# Nanobody swaps against ApaG

The target was the Co2+/Mg2+ efflux protein ApaG from Bacteroidota.

Target sequence: MNTLTTSGVQISVRTDFRSDLSEITKSSYFHNYQVQIQNTNSFPIQLKTRDWYIFDSLNEDRYVRGAGVVGEYPILKPGESFQYTSGCDLRSEIGYMKGFYTFINLLDGNLFEAVVPDFRLEYPAKLN

Starting nanobody, numbered sequentially along the chain: EVQLVESGGGVVQPGGSLRLSCAASGFSISNYALYWYRQAAGIERELIASISNRGNPYYVDSVKGRFTISRDNSENTMYLQMNSLRAEDTGLYYCAADNVGFAPSGIDYWGQGTLVTVSS

All structures and binding effects described here were predicted by computation, and none was measured in a laboratory.

## Y35R

Binder Tyr35 in CDR1, which only brushed target Ala67, Gly71 and Tyr73, became arginine. The design ranked lower than the starting nanobody, which remained the working design. No reliable complex emerged. Tyrosine may have supported the binder's own surface in a way that a flexible, charged side chain could not.

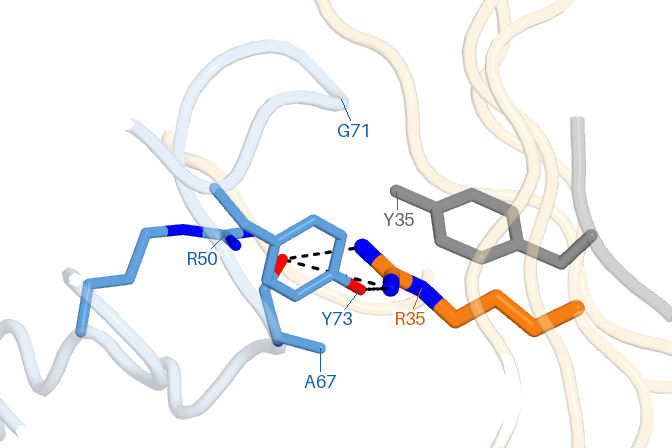
Y35R, with the old side chain in gray, the new one in orange and target Arg50, Ala67, Gly71 and Tyr73 in blue. In every panel, a dashed line is a polar contact in that particular model; the text follows the consensus of the predictions, so the two can differ.

## F102I

In CDR3, isoleucine replaced Phe102, which lay against target Phe30 and Asp89. The design was predicted to bind more weakly and was dropped. Its placement was uncertain, but a smaller, branched side chain probably could not reproduce the broad contact of a ring.

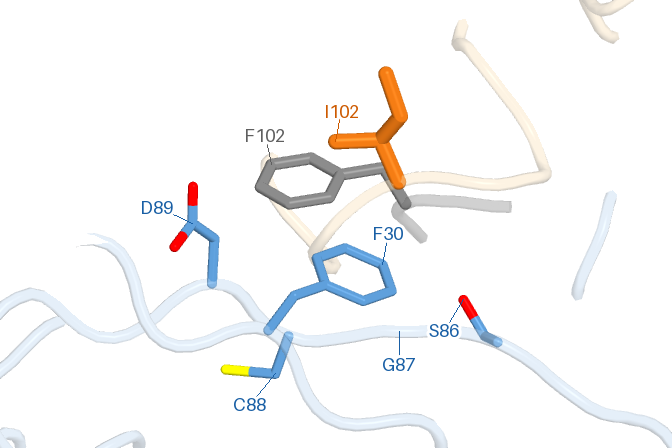
F102I beside target Phe30 and Ser86 through Asp89.

## V100A, F102H, S105A and G106A

These CDR3 swaps came together. Binder Val100 had touched target Val70 and hydrogen-bonded through its backbone to Ser86, while Phe102 met target Phe30 and Asp89. Ser105 and Gly106 grazed target Val64, with Gly106 also near Arg50.

The combination was a predicted loss and was discarded. It gave no dependable binding geometry. Reduced nonpolar contact at 100 and 102 was a plausible cause, though no single swap could be blamed.

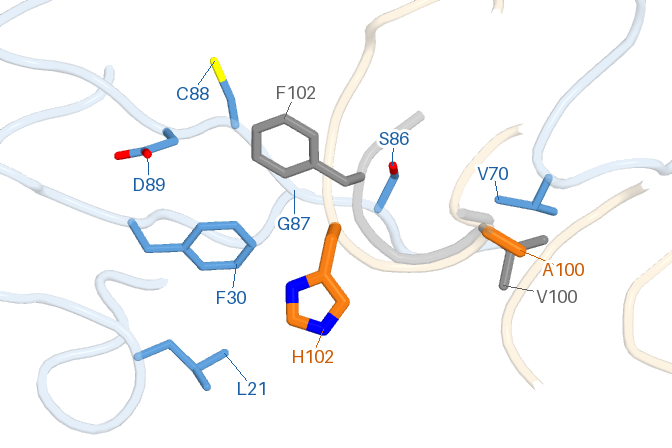
F102H and V100A with target residues including Phe30, Val70, Ser86 and Asp89.

## V100T

Binder Val100, next to target Val70 and Ser86, was changed alone to threonine. This scored below the working design and was not kept. The complex could not be modelled with confidence. Threonine has nearly valine's shape, so the likely cost was a hydroxyl beside the nonpolar Val70.

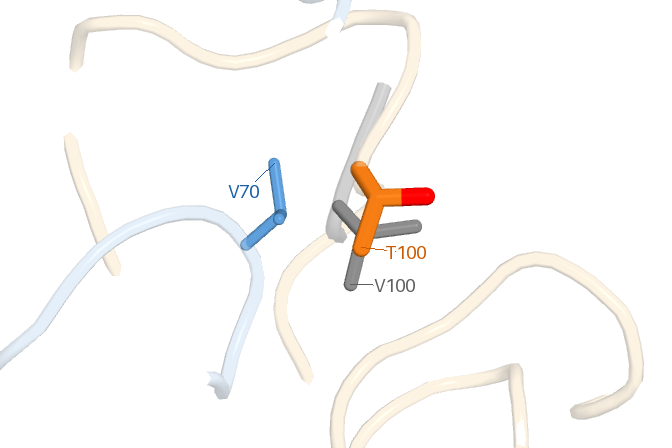
V100T next to target Val70.

## S52D

Aspartate replaced Ser52 in CDR2, which contacted target Gly71 and Glu72 and hydrogen-bonded to the latter. Predicted binding weakened, so serine stayed. Although the new contacts were uncertain, repulsion between the added carboxylate and Glu72 was a reasonable explanation.

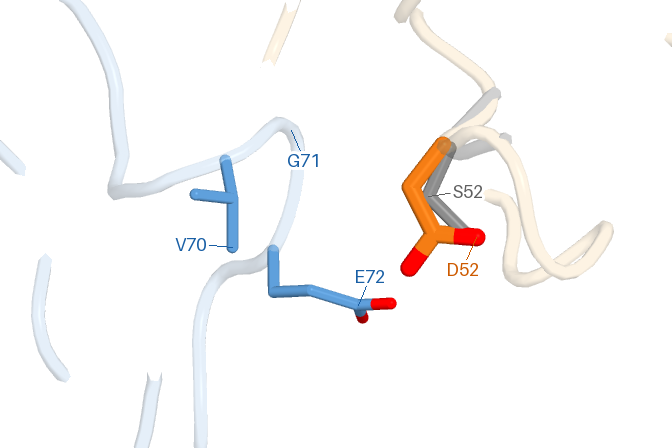
S52D laid onto the earlier design's pose, with target Val70, Gly71 and Glu72.

## R54F

Arg54 in CDR2, in only glancing contact with target Glu72, became phenylalanine. The design ranked lower and was set aside. It had no well-defined placement. Arginine may have attracted Glu72 even without close contact, which a neutral ring could not do as well.

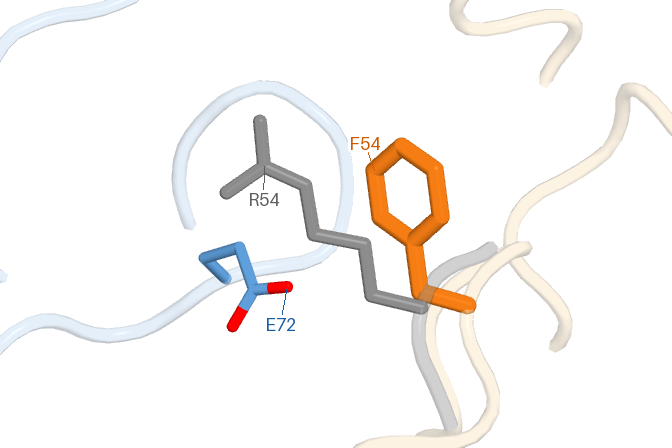
R54F near target Glu72.

## P104S

Pro104 in CDR3, which rested against target Tyr33 and Ile54, was swapped for serine. The result was a large predicted gain, and it became the working design.

Ser104 hydrogen-bonded to the backbone of target Gly87 and sat against Cys88. Proline restricts the backbone and has no hydrogen-bond donor, whereas serine offers both an amide NH and a hydroxyl. The swap probably let the loop settle against this target strand and satisfy a polar group there.

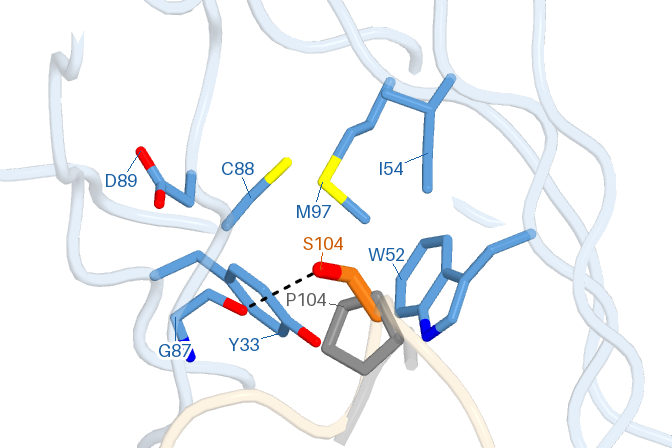
P104S among target residues including Tyr33, Ile54, Gly87 and Cys88.

## G101F

Phenylalanine replaced Gly101 in CDR3, whose backbone hydrogen-bonded to that of target Gly87. The design ranked about level with the working design, which kept glycine. The backbone bond survived, while neighbouring Phe102 lost contact with target Asp89. Position 101 appeared to contribute mainly through its main chain.

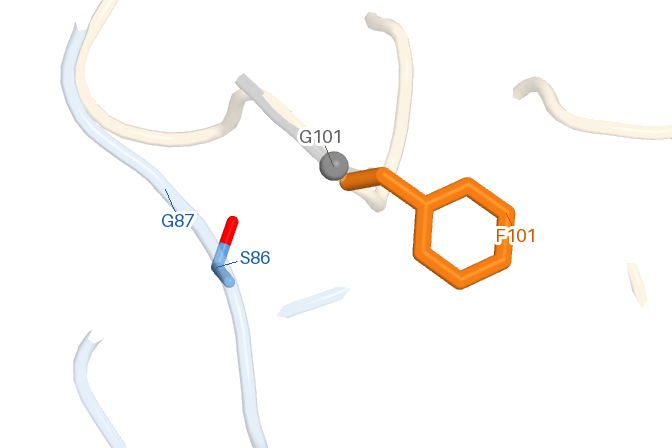
G101F alongside target Ser86 and Gly87.

## S105R

Binder Ser105, which only skimmed target Val64, became arginine. This design was predicted to bind more tightly and was carried forward. Arg105 formed a salt bridge with target Asp89. Its length and positive charge apparently brought in an acidic partner that serine had left unused.

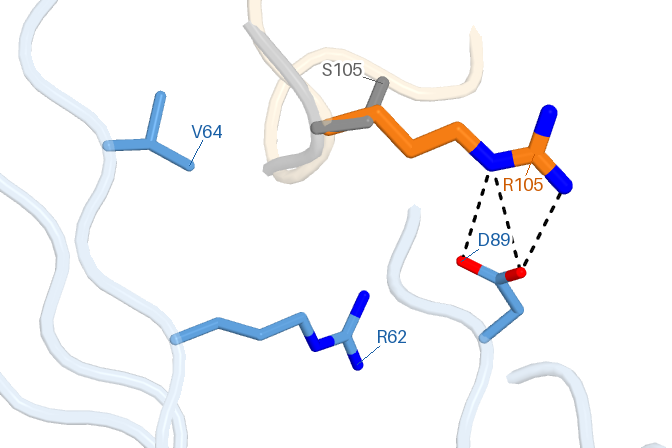
S105R with target Arg62, Val64 and Asp89.

## R105I

Isoleucine then replaced binder Arg105, the salt-bridge partner of target Asp89. The design scored far below the working design, and arginine was retained. No trustworthy complex was obtained. Isoleucine cannot pair with a carboxylate, and its branching close to the backbone may also have disturbed the loop.

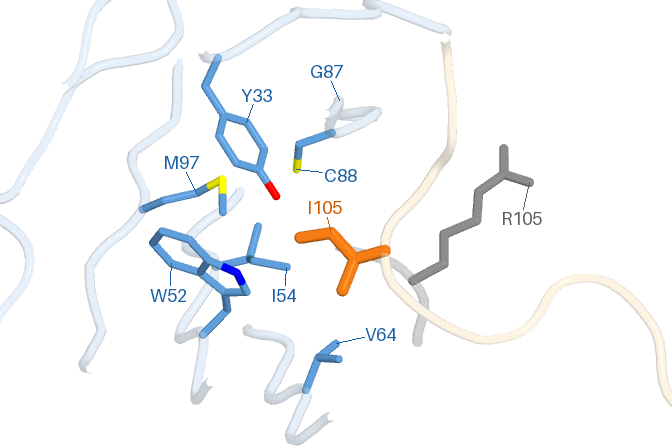
R105I with target residues including Tyr33, Trp52, Ile54 and Val64.

## D98E

Asp98 in CDR3, which formed a salt bridge with target Arg50, was lengthened to glutamate. The design ranked higher and took over as the working design. Glu98 bridged to the same arginine, so the contacts alone did not explain the gain. The extra methylene may have allowed a more comfortable geometry.

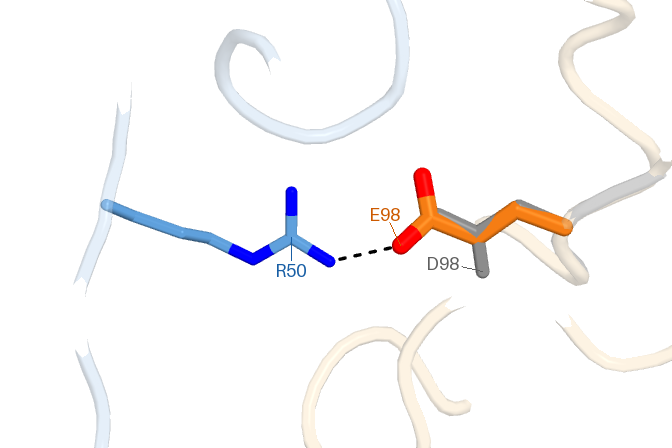
D98E beside target Arg50.

## N56K, Y58A, G101S and S104Y

This design changed CDR2 and CDR3 together. Binder Asn56 had touched and hydrogen-bonded to target Glu72, and Tyr58 had hydrogen-bonded to target Lys48 while leaning on Tyr73. Binder Gly101 and Ser104 both bonded to the backbone of target Gly87.

A large predicted loss followed, and none of the swaps was kept. Lys56 and Ala58 still touched Glu72 and Tyr73, respectively, but the hydrogen bonds at both positions were gone, as was that from binder Ser52 to Glu72. Ser101 kept its backbone bond. Tyr104 gave up Gly87, contacted target Ile54 and Cys88, and hydrogen-bonded to the backbone and side chain of Asp89. Binder Arg105 also came close to the like-charged target Arg62. Lost hydrogen bonds and repulsion may have outweighed the new contacts, but the swaps' effects could not be separated.

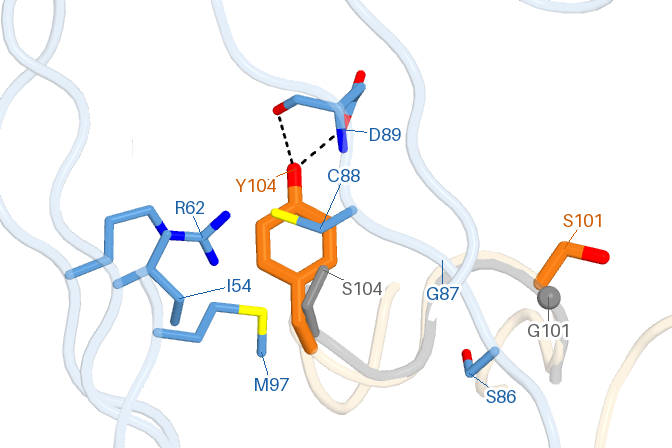
S104Y and G101S with target residues including Ile54, Arg62, Gly87, Cys88 and Asp89.

## G101Y

Binder Gly101, still paired backbone to backbone with target Gly87, became tyrosine. Predicted binding was essentially unchanged, and the working design stood. Tyr101 made the same bond and gained no other contact, again suggesting that this position had room for a ring but little use for one.

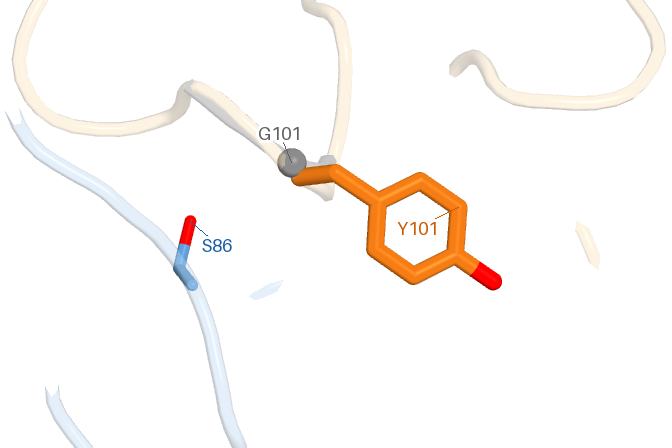
G101Y near target Ser86.

## S104P

Binder Ser104, which bonded to target Gly87 and touched Cys88, was returned to proline. The design ranked far lower, so serine remained. Pro104 nestled among target Tyr33, Ile54, Cys88 and Met97 but lacked the Gly87 bond. Wider nonpolar contact apparently could not make up for that bond or for serine's backbone freedom.

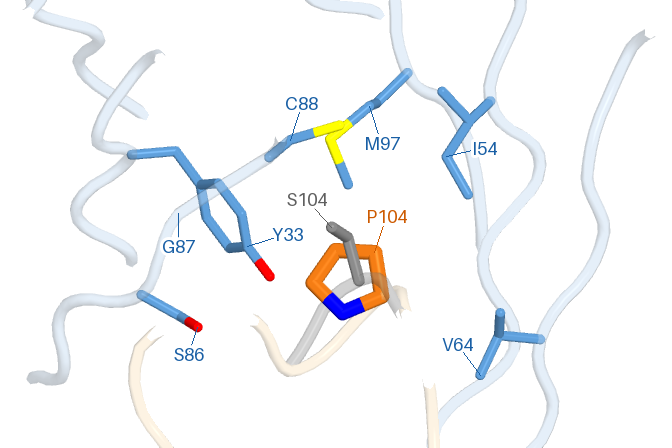
S104P among target residues including Tyr33, Ile54, Gly87, Cys88 and Met97.

## A33V, N56S, G101F and A103M

These swaps spanned all three CDRs. Binder Ala33 had made marginal contact with target Val70 and Gly71, and Asn56 had touched and hydrogen-bonded to target Glu72. Through their backbones, Gly101 bonded to target Gly87, and Ala103 to target Arg50 and Ser86.

The combination scored above the working design and replaced it. Val33 now pressed against Val70 and Gly71, and Met103 kept its backbone bonds while lying against Arg50, Val70 and Ser86. Ser56 and Phe101 preserved their predecessors' hydrogen bonds. Elsewhere, binder Ser52 lost its bond to Glu72, and Val100 its contact with Val70.

Fuller packing around Val70 by the larger nonpolar side chains was a plausible source of the gain. No swap could take individual credit, although G101F alone had made little difference in an earlier design.

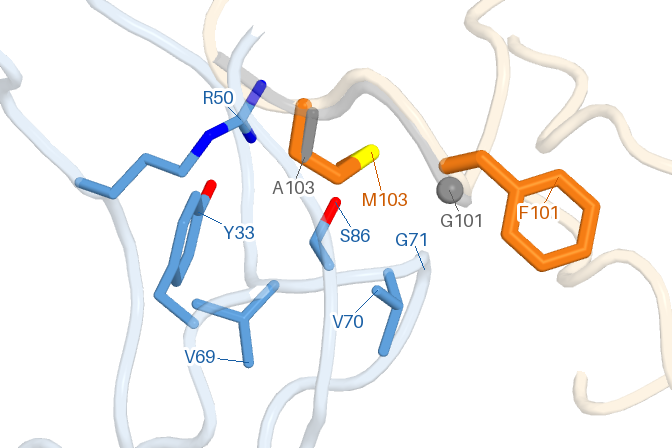
A103M and G101F with target residues including Arg50, Val70 and Ser86.

## S56D

Aspartate replaced binder Ser56, a hydrogen-bond partner of target Glu72. The ranking hardly moved, and the working design kept serine. Asp56 lay against Glu72 without the hydrogen bond, bringing like charges together. These contacts did not explain the neutral result, though solvent may have screened the charges.

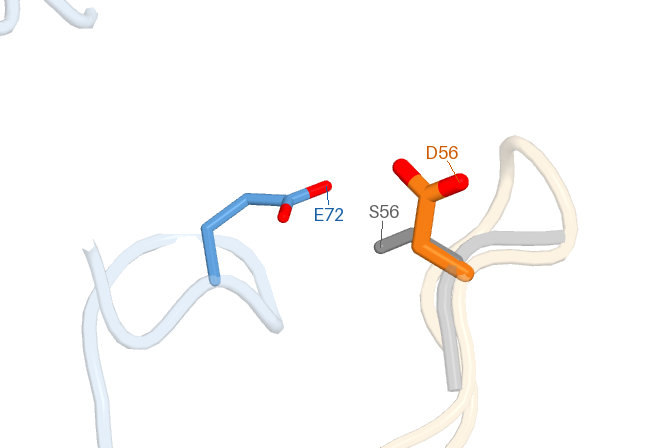
S56D next to target Glu72.

## A33V, N56S, D98E, G101F, A103M, P104S and S105R

The best design overall carried these swaps. It ranked far above the starting nanobody, and its interface was predicted with confidence.

Final sequence: EVQLVESGGGVVQPGGSLRLSCAASGFSISNYVLYWYRQAAGIERELIASISNRGSPYYVDSVKGRFTISRDNSENTMYLQMNSLRAEDTGLYYCAAENVFFMSRGIDYWGQGTLVTVSS

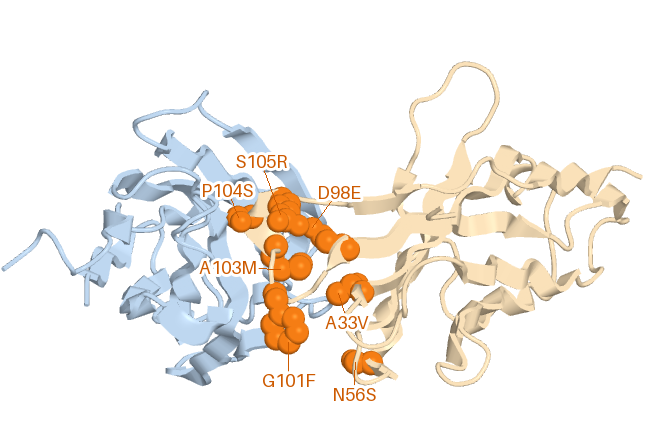
The whole final complex, with the target in pale blue, the binder in pale orange and side chains that differ from the start as orange spheres.

## What the predictions favored against ApaG

The predictions favored a CDR3 that hydrogen-bonded to target Ser86 and Gly87 through the backbones of binder residues 100, 101 and 103, with a small polar serine at 104. Around these bonds, they preferred phenylalanine at 102 against target Phe30, glutamate at 98 opposite target Arg50, and arginine at 105 opposite target Asp89.

Nonpolar Val33 and Met103 covered target Val70, though they were favored only as part of a combination. In CDR2, Ser50 and Tyr58 engaged target Tyr73, and Tyr58 also bonded to target Lys48. Binder position 101 accepted glycine or an aromatic ring, and 56 accepted serine or aspartate.

The clearest things to avoid were proline at 104 and isoleucine at 105. In the starting nanobody, the predictions also disfavored arginine at 35, aspartate at 52, phenylalanine at 54, threonine at 100 and isoleucine at 102.